# Nanobody substitutions against the Haloferax potassium transporter TrkA

Target sequence: MIHQPLVLGGEHAGRALAERLLEEYESVTFIDENEAVVAHAIERGIDARVAAFDEPQSLRTAWNADADAVIVVGRVDPTNLLLTQASRTTFDVDRITVLVNDPQNTDVFEDLGVEVICVTSLVTDMVVGSSAEPAEDARAGG

Starting nanobody (both chains are numbered sequentially): QVQLQESGGGLVQAGGSLRLSCAASGNLASLSLVGWYRQAPGKEREFVAAILSLDGTYYADSVKGRFTISRDNAKNTVYLQMNSLKPEDTAVYYCASRALRYWGQGTQVTVSS

The two are predicted to dock like this:
């Protein structure tokens, strides 16, 4: 059972995810590179911290050692990959979910054995499903 | 479920000090953030200070350098030490947690000139 999710990146979308997760979990930590986003999250009652994602010591300082699940929601796939690898290998977190922004990168993330959500596929399925009409052609002669 | 209750408010002269307490009825250490907020008559509630689960602290610009937030997990209490108080600090002070879902009932601070 997950007790302390950690949300990495995504700016205000990551903040909103952390806020929503606090409806379900007793504590949630949010880490982002953007100081203004982090300040806003703190003012909204979210445990938020600033870190430079390409600096291992900055990540280590901000990391919640008690986190037992990581959700990577940044907009930049190379950064998300780095965060995913660090979560698993440096911080020893078993439950990792990561957004993949470019579908061409999906295989790289899946090879790491983490839960992958492809943003393009998710959005496409929702848009096509909601706007798709049943296969119907009243003019069909036949 | 955690309940929060503020205490320590009162009337104080400008330049004086007060310490507010926010007592938790559950495990305070399980809360990732506890914050202090205040509301003056006729104004919107505003952020004052917060303490995070790793004891990082954050302050509104208007109180930075004058107020100090701290936590004592053994006593299940978060404190707000308010120094160099000004009349504009007059407000009802609330503690809150869990993305502002858990609130105390508030404690009145009045700073006379």
């Amino acid at each position: 059972m997950i007790h302390q999710p950690l949300v990495l990146g995504g700016e205000h979308a990551g903040r909103a995810l952390a806020e929503r997760l606090l409806e379900e979990y007793e504590s949630v930590t949010f880490i982002d590179e953007n100081e203004a986003v982090v300040a806003h999250a703190i003012e909204r009652g979210i445990d938020a911290r600033v870190a430079a994602f390409d600096e291992p010591q900055s990540l280590r300082t901000a990391w919640n050692a008690d986190a037992d699940a990581v959700i990577v929601v940044g907009r930049v796939d190379p950064t998300n990959l780095l965060l995913t690898q660090a979560s698993r290998t440096t911080f020893d977190v078993d439950r990792i979910t990561v957004l993949v922004n470019d579908p061409q990168n999906t295989d790289v993330f899946e090879d790491l054995g983490v839960e992958v959500i492809c943003v393009t596929s998710l959005v496409t399925d929702m848009v096509v499903g909601s706007s798709a009409e049943p296969a119907e052609d009243a003019r069909a002669g036949g | 479920q955690v309940q929060l209750q503020e205490s320590g408010g009162g009337l104080v002269q400008a330049g004086g000090s007060l310490r507010l307490s926010c007592a938790a009825s559950g495990n305070l250490a399980s809360l990732s953030l506890v914050g202090w907020y205040r509301q003056a008559p006729g104004k919107e509630r505003e952020f004052v200070a917060a303490i995070l689960s790793l004891d990082g602290t954050y302050y509104a610009d208007s109180v930075k350098g004058r107020f100090t937030i701290s936590r004592d997990n053994a006593k299940n209490t978060v404190y707000l030490q308010m120094n160099s108080l000004k009349p504009e600090d007059t407000a009802v002070y609330y503690c809150a947690s869990r993305a502002l879902r858990y609130w105390g009932q508030g404690t009145q601070v009045t700073v006379s000139s």

Every structure and every effect on binding described here comes from computation, not experiment.

## Arginine in place of Tyr58

The binder's Tyr58, in CDR2, rests against the target's helical Ala39 and Ile42. Putting arginine there seems, in the prediction, to hurt badly. The variant has no reliable pose, so its contacts are unknown, but a flexible, charged chain may suit this nonpolar patch poorly. The starting design remains the reference, the best so far.

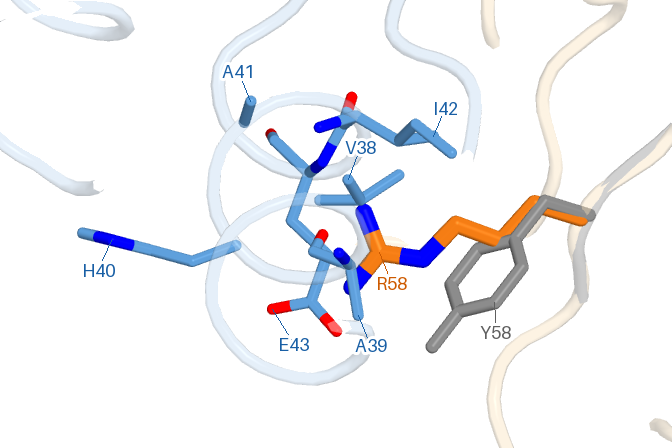
Arginine in place of Tyr58, laid onto the earlier pose near target Ala39 and Ile42, with the old side chain gray, the new one orange and target residues blue. These views use one predicted model apiece and draw its polar contacts as dashes; the text counts only contacts that most of the models share.

## Glycine in place of Ser32, serine in place of Arg101

Ser32 in CDR1 touches target Ser27 and Asp47 and hydrogen-bonds to the Val28 backbone, while Arg101 in CDR3 forms a salt bridge with target Glu23. Per the model, the pair probably impairs recognition, and the reference stands. No dependable pose emerges. Losing the salt bridge could be costly, but the two effects cannot be separated.

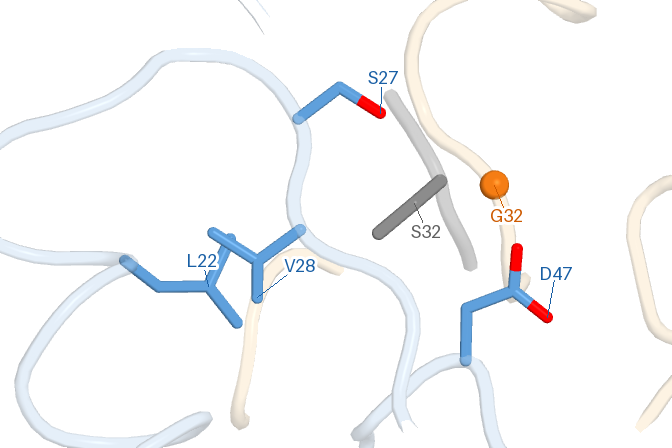
Glycine in place of Ser32, near target Ser27, Val28 and Asp47.

## Asparagine in place of Leu52

Leu52 in CDR2 lies against target Asp47. Introduced into this binder, asparagine is a large predicted improvement, and the variant becomes the reference. Asn52 only grazes target Asp47 and Arg49, and the binder's Leu33 loses contact with target Ile42. New contacts therefore do not explain the gain; a polar amide may simply be a better neighbour for charged groups than leucine is.

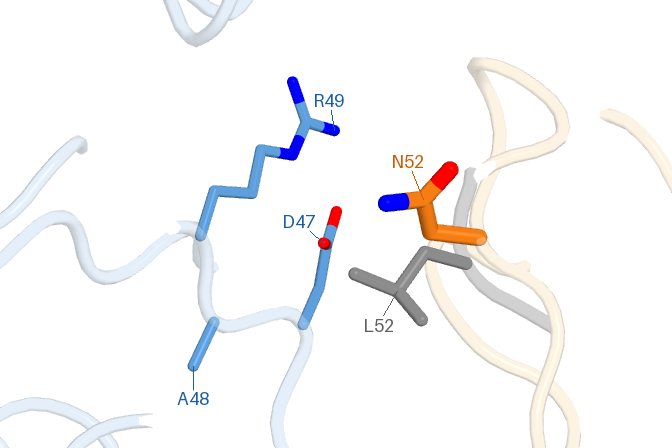
Asparagine in place of Leu52, beside target Asp47, Ala48 and Arg49.

## Glycine in place of Asn52, tryptophan in place of Arg98

Asn52 sits lightly by target Asp47 and Arg49. Arg98 in CDR3 touches target Leu22 and Glu26 and hydrogen-bonds to the Leu22 backbone. Under this variant, interaction is expected to be strongly disfavoured, so neither substitution is kept. The pose is uncertain. Glycine might loosen CDR2, or the bulky indole might crowd the interface.

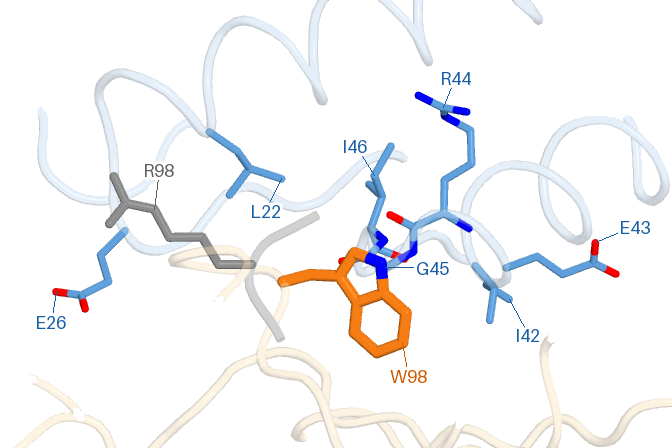
Tryptophan in place of Arg98, laid onto the earlier pose near target Leu22 and Glu26.

## Threonine in place of Tyr58

In the current reference, Tyr58 leans on target Ile42. The threonine substitution seems to do almost nothing to predicted binding, and tyrosine stays. Thr58 still reaches Ile42, suggesting that this contact does not require an aromatic ring.

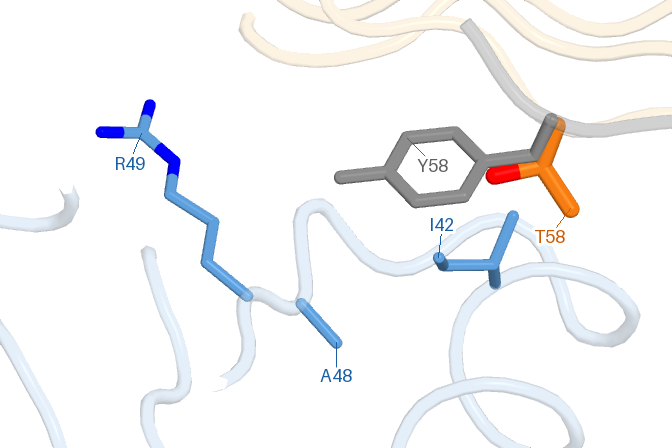
Threonine in place of Tyr58, near target Ile42.

## Leucine in place of Tyr58

Leucine now replaces the same tyrosine, the one against target Ile42. Per the model, it probably impairs recognition severely, and it is dropped. There is no trustworthy pose to inspect, but hydrophobicity alone is evidently not enough. Tyrosine and threonine both carry a hydroxyl and favour β-strand geometry, and either trait could distinguish them from leucine and arginine.

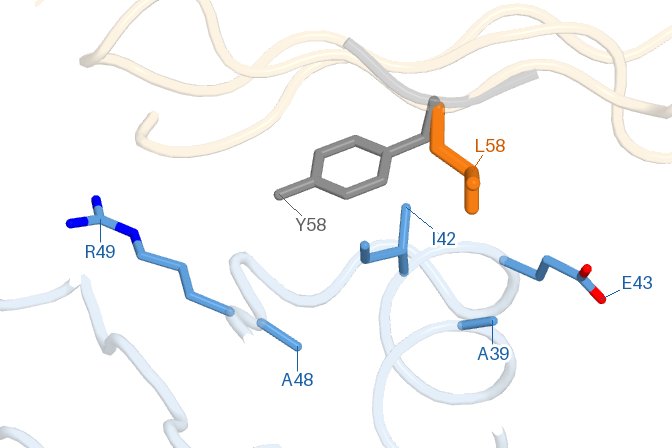
Leucine in place of Tyr58, near target Ala39, Ile42 and Glu43.

## Glutamine in place of Arg98

Arg98 contacts target Glu26 and Leu22, including the latter's backbone. In this binder, glutamine is predicted to be a neutral change, and the reference is retained.

Gln98 touches target Leu22 and Asp47 and hydrogen-bonds to Ser27 and the Val28 backbone. The binder's Arg101 gains bonds to the backbones of target Leu22 and Glu26 but stops packing against Glu23, and its Leu100 leaves target Arg44. Gains and losses may cancel, and a positive charge at position 98 appears dispensable.

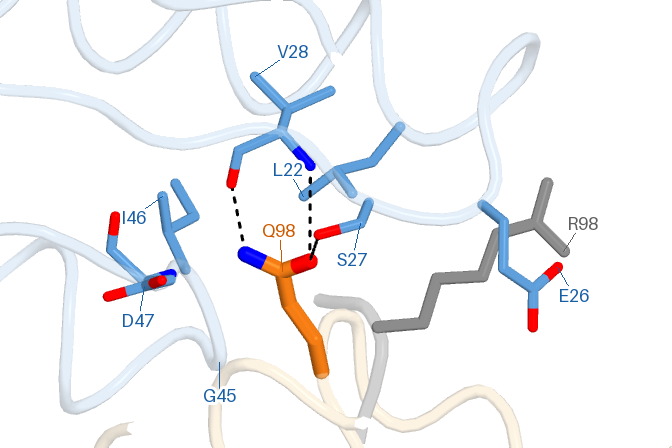
Glutamine in place of Arg98, among target Leu22, Ser27, Val28 and Asp47.

## Glutamine in place of Leu33

Leu33 in CDR1 covers the target loop of Gly45, Ile46 and Asp47. With glutamine here, interaction is expected to be essentially unaffected, so leucine stays. Gln33 hydrogen-bonds to the backbones of target Ile42 and Ile46 while still touching Ile46 and Asp47, and the binder's Ser30 gains a bond to target Glu26. The new bonds may only repay the cost of stripping water from an amide.

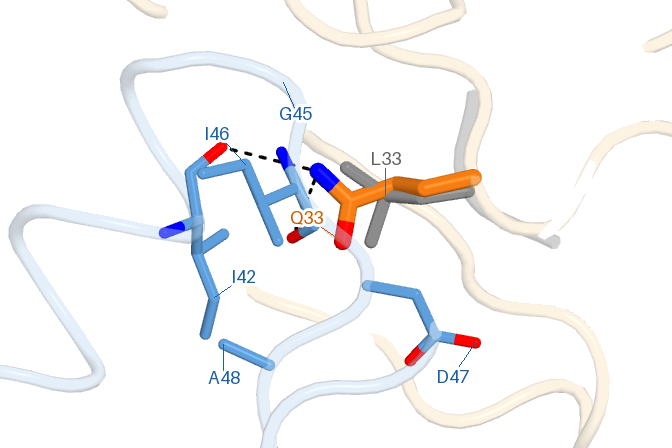
Glutamine in place of Leu33, beside target Ile42 and Gly45 to Asp47.

## Isoleucine in place of Ala50, phenylalanine in place of Leu54

In CDR2, Ala50 just brushes target Ile42, and Leu54 lies along target Arg49. Together these substitutions seem to hurt predicted binding greatly, and both are discarded. The model finds no convincing pose. Each adds bulk, so crowding is plausible, though it cannot be assigned to either site.

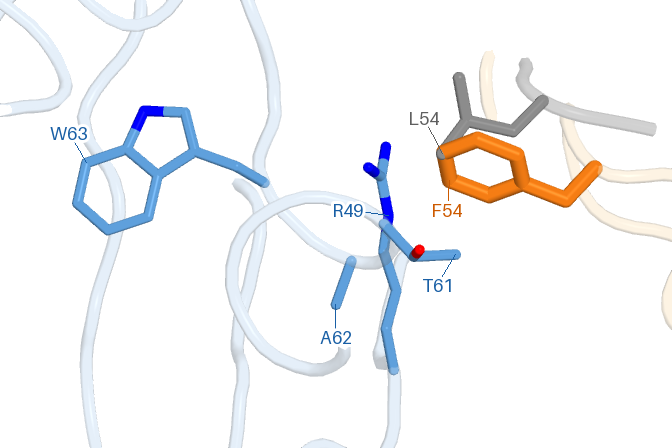
Phenylalanine in place of Leu54, near target Arg49, Thr61 and Ala62.

## Methionine in place of Ser32, alanine in place of Tyr102

Ser32 touches target Asp47, and Tyr102 in CDR3 hydrogen-bonds to target Glu26. Per the model, this pair probably weakens recognition, leaving the reference unchanged.

Met32 reaches target Ser27 as well as Asp47, but Ala102 makes no lasting contact. The binder's Arg98 gives up its Leu22 backbone bond and Glu26 contact for a salt bridge with target Glu19 and a bond to the Arg44 backbone, while its Ala99 loses target Leu22. This rearrangement of CDR3 may cost more than the salt bridge returns.

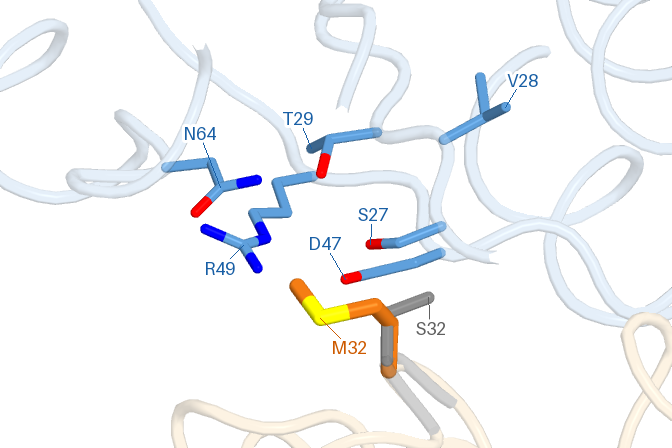
Methionine in place of Ser32, near target Ser27 and Asp47.

## Leucine in place of Arg98, tyrosine in place of Ala99

Arg98 contacts target Leu22 and Glu26. Its neighbour Ala99 also touches Leu22 and forms a backbone-to-backbone hydrogen bond with target Gly45. Introduced together, the substitutions are a major predicted setback and are not kept.

Leu98 hardly reaches Glu26. Tyr99 contacts target Leu22 and hydrogen-bonds to Glu19, but the Gly45 bond is gone. The binder's Arg101 trades packing against target Glu23 for a bond to the Leu22 backbone. Losing the backbone bonds from positions 98 and 99 is a plausible cause.

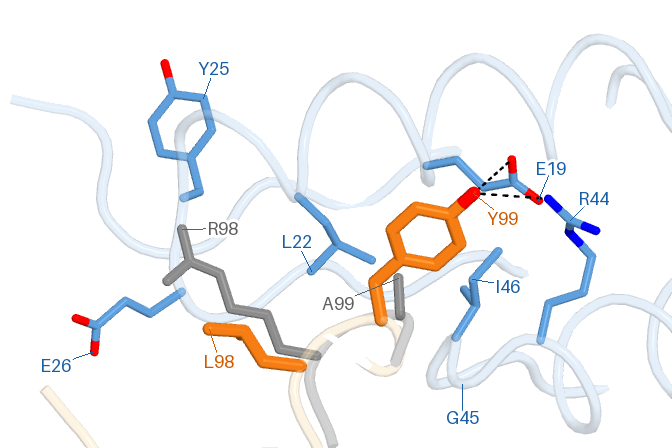
Leucine in place of Arg98 and tyrosine in place of Ala99, near target Glu19, Leu22, Glu26 and Gly45.

## Asparagine in place of Leu33, histidine in place of Arg98

Leu33 lies over target Gly45 to Asp47, and Arg98 against target Leu22 and Glu26. Under this variant, interaction is expected to be favoured, and it becomes the reference.

Asn33 keeps the loop contacts and adds a hydrogen bond to the backbone of target Ile42, while His98 bonds to that of Glu26. In the binder's CDR2, Asn52 gains a bond to the target's Ala48 backbone, and Ser53 bonds to Asp47 through both backbone and side chain. This richer polar network may explain the gain, though neither substitution can be credited alone.

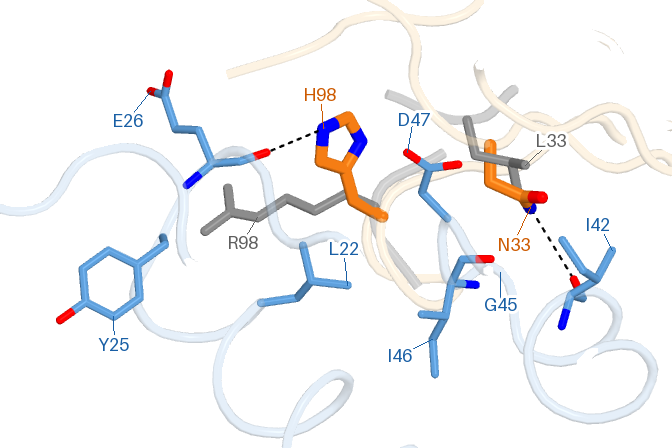
Asparagine in place of Leu33 and histidine in place of Arg98, near target Glu26, Ile42 and Gly45 to Asp47.

## Threonine in place of Ser32, valine in place of Ala50

Ser32 meets target Asp47, and Ala50 is only just in reach of target Ile42. This double substitution seems to hurt sharply in the prediction, so the reference holds. No pose can be trusted. Both variants with a β-branched residue at position 50 fare badly, hinting at limited room, but each carries a second substitution.

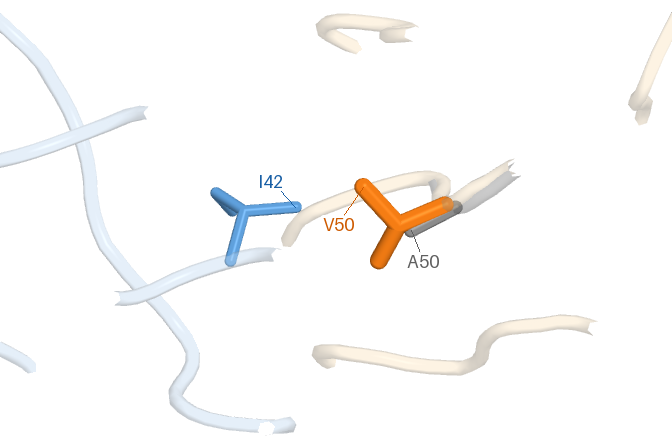
Valine in place of Ala50, laid onto the earlier pose beside target Ile42.

## Glycine in place of Ser32, aspartate in place of Gly56

Ser32 rests on target Asp47, whereas Gly56 in CDR2 has no persistent target contact. Per the model, the pair probably enhances recognition, and this variant is the new reference.

Gly32 only skims Asp47, Asp56 makes no stable contact, and the binder's Leu54 loses a contact with target Ala62. The contacts do not explain the improvement. Gly32 also appears in the weaker Ser101 variant, so its effect may depend on its partner substitution or the surrounding sequence.

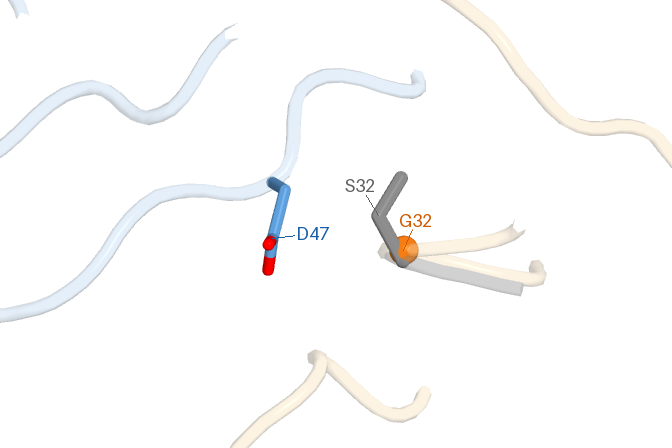
Glycine in place of Ser32, beside target Asp47.

## Tyrosine in place of Ser53

Ser53 in CDR2 hydrogen-bonds to target Asp47 and Arg49. Introduced here, tyrosine is a predicted setback, and serine stays. Tyr53 lies against Arg49 but makes none of those bonds. The binder's Asn33 stops packing on target Ile46 and Asp47, although it gains a bond to the Ile46 backbone, and Leu54 regains target Ala62. The ring probably cannot hold a hydroxyl close enough to the main chain to do serine's job.

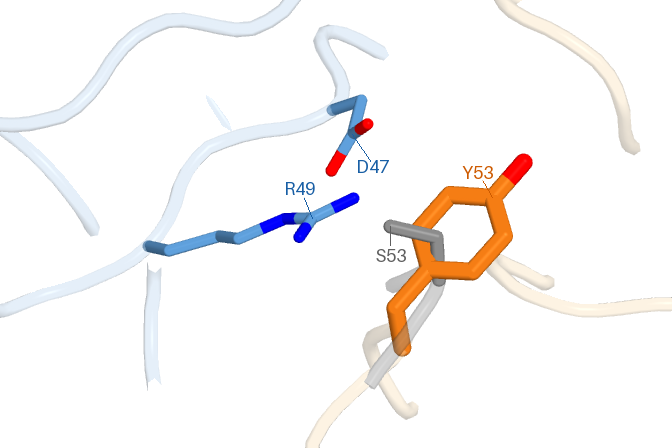
Tyrosine in place of Ser53, beside target Asp47 and Arg49.

## What the predictions favour against TrkA

The best design carries Gly32, Asn33, Asn52, Asp56 and His98, and its predicted binding is far better than that of the starting nanobody.

Final sequence: QVQLQESGGGLVQAGGSLRLSCAASGNLASLGNVGWYRQAPGKEREFVAAINSLDDTYYADSVKGRFTISRDNAKNTVYLQMNSLKPEDTAVYYCASHALRYWGQGTQVTVSS

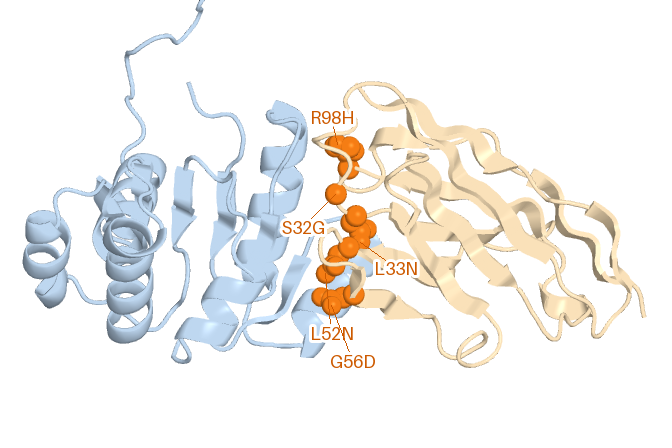
The whole final complex, with the target pale blue, the binder pale orange and side chains that differ from the start as orange spheres.

The predictions favour compact polar side chains along the target's stretch from Ile42 to Arg49. The binder's Asn33 and Asn52 bond to the backbones of Ile42 and Ala48, and its Ser53 engages Asp47 and Arg49. Around them, binder Leu54 lies on Arg49, framework Tyr37 and Phe47 meet Glu43, and position 58 accepts tyrosine or threonine against Ile42.

In CDR3, the model prefers a hydrogen-bonding residue at position 98, with histidine reaching the target's Glu26 backbone. Small Ala99 touches target Leu22 and pairs with the Gly45 backbone, Leu100 lies on Arg44, and Arg101 bonds to the Leu22 backbone.

The clearest binder residues to avoid are leucine at 52, tyrosine at 53, and arginine or leucine at 58. Larger side chains at 32, 50, 54 and 99, tryptophan or leucine at 98, glycine at 52, and truncation of Arg101 or Tyr102 also look unfavourable, although that evidence comes only from paired substitutions.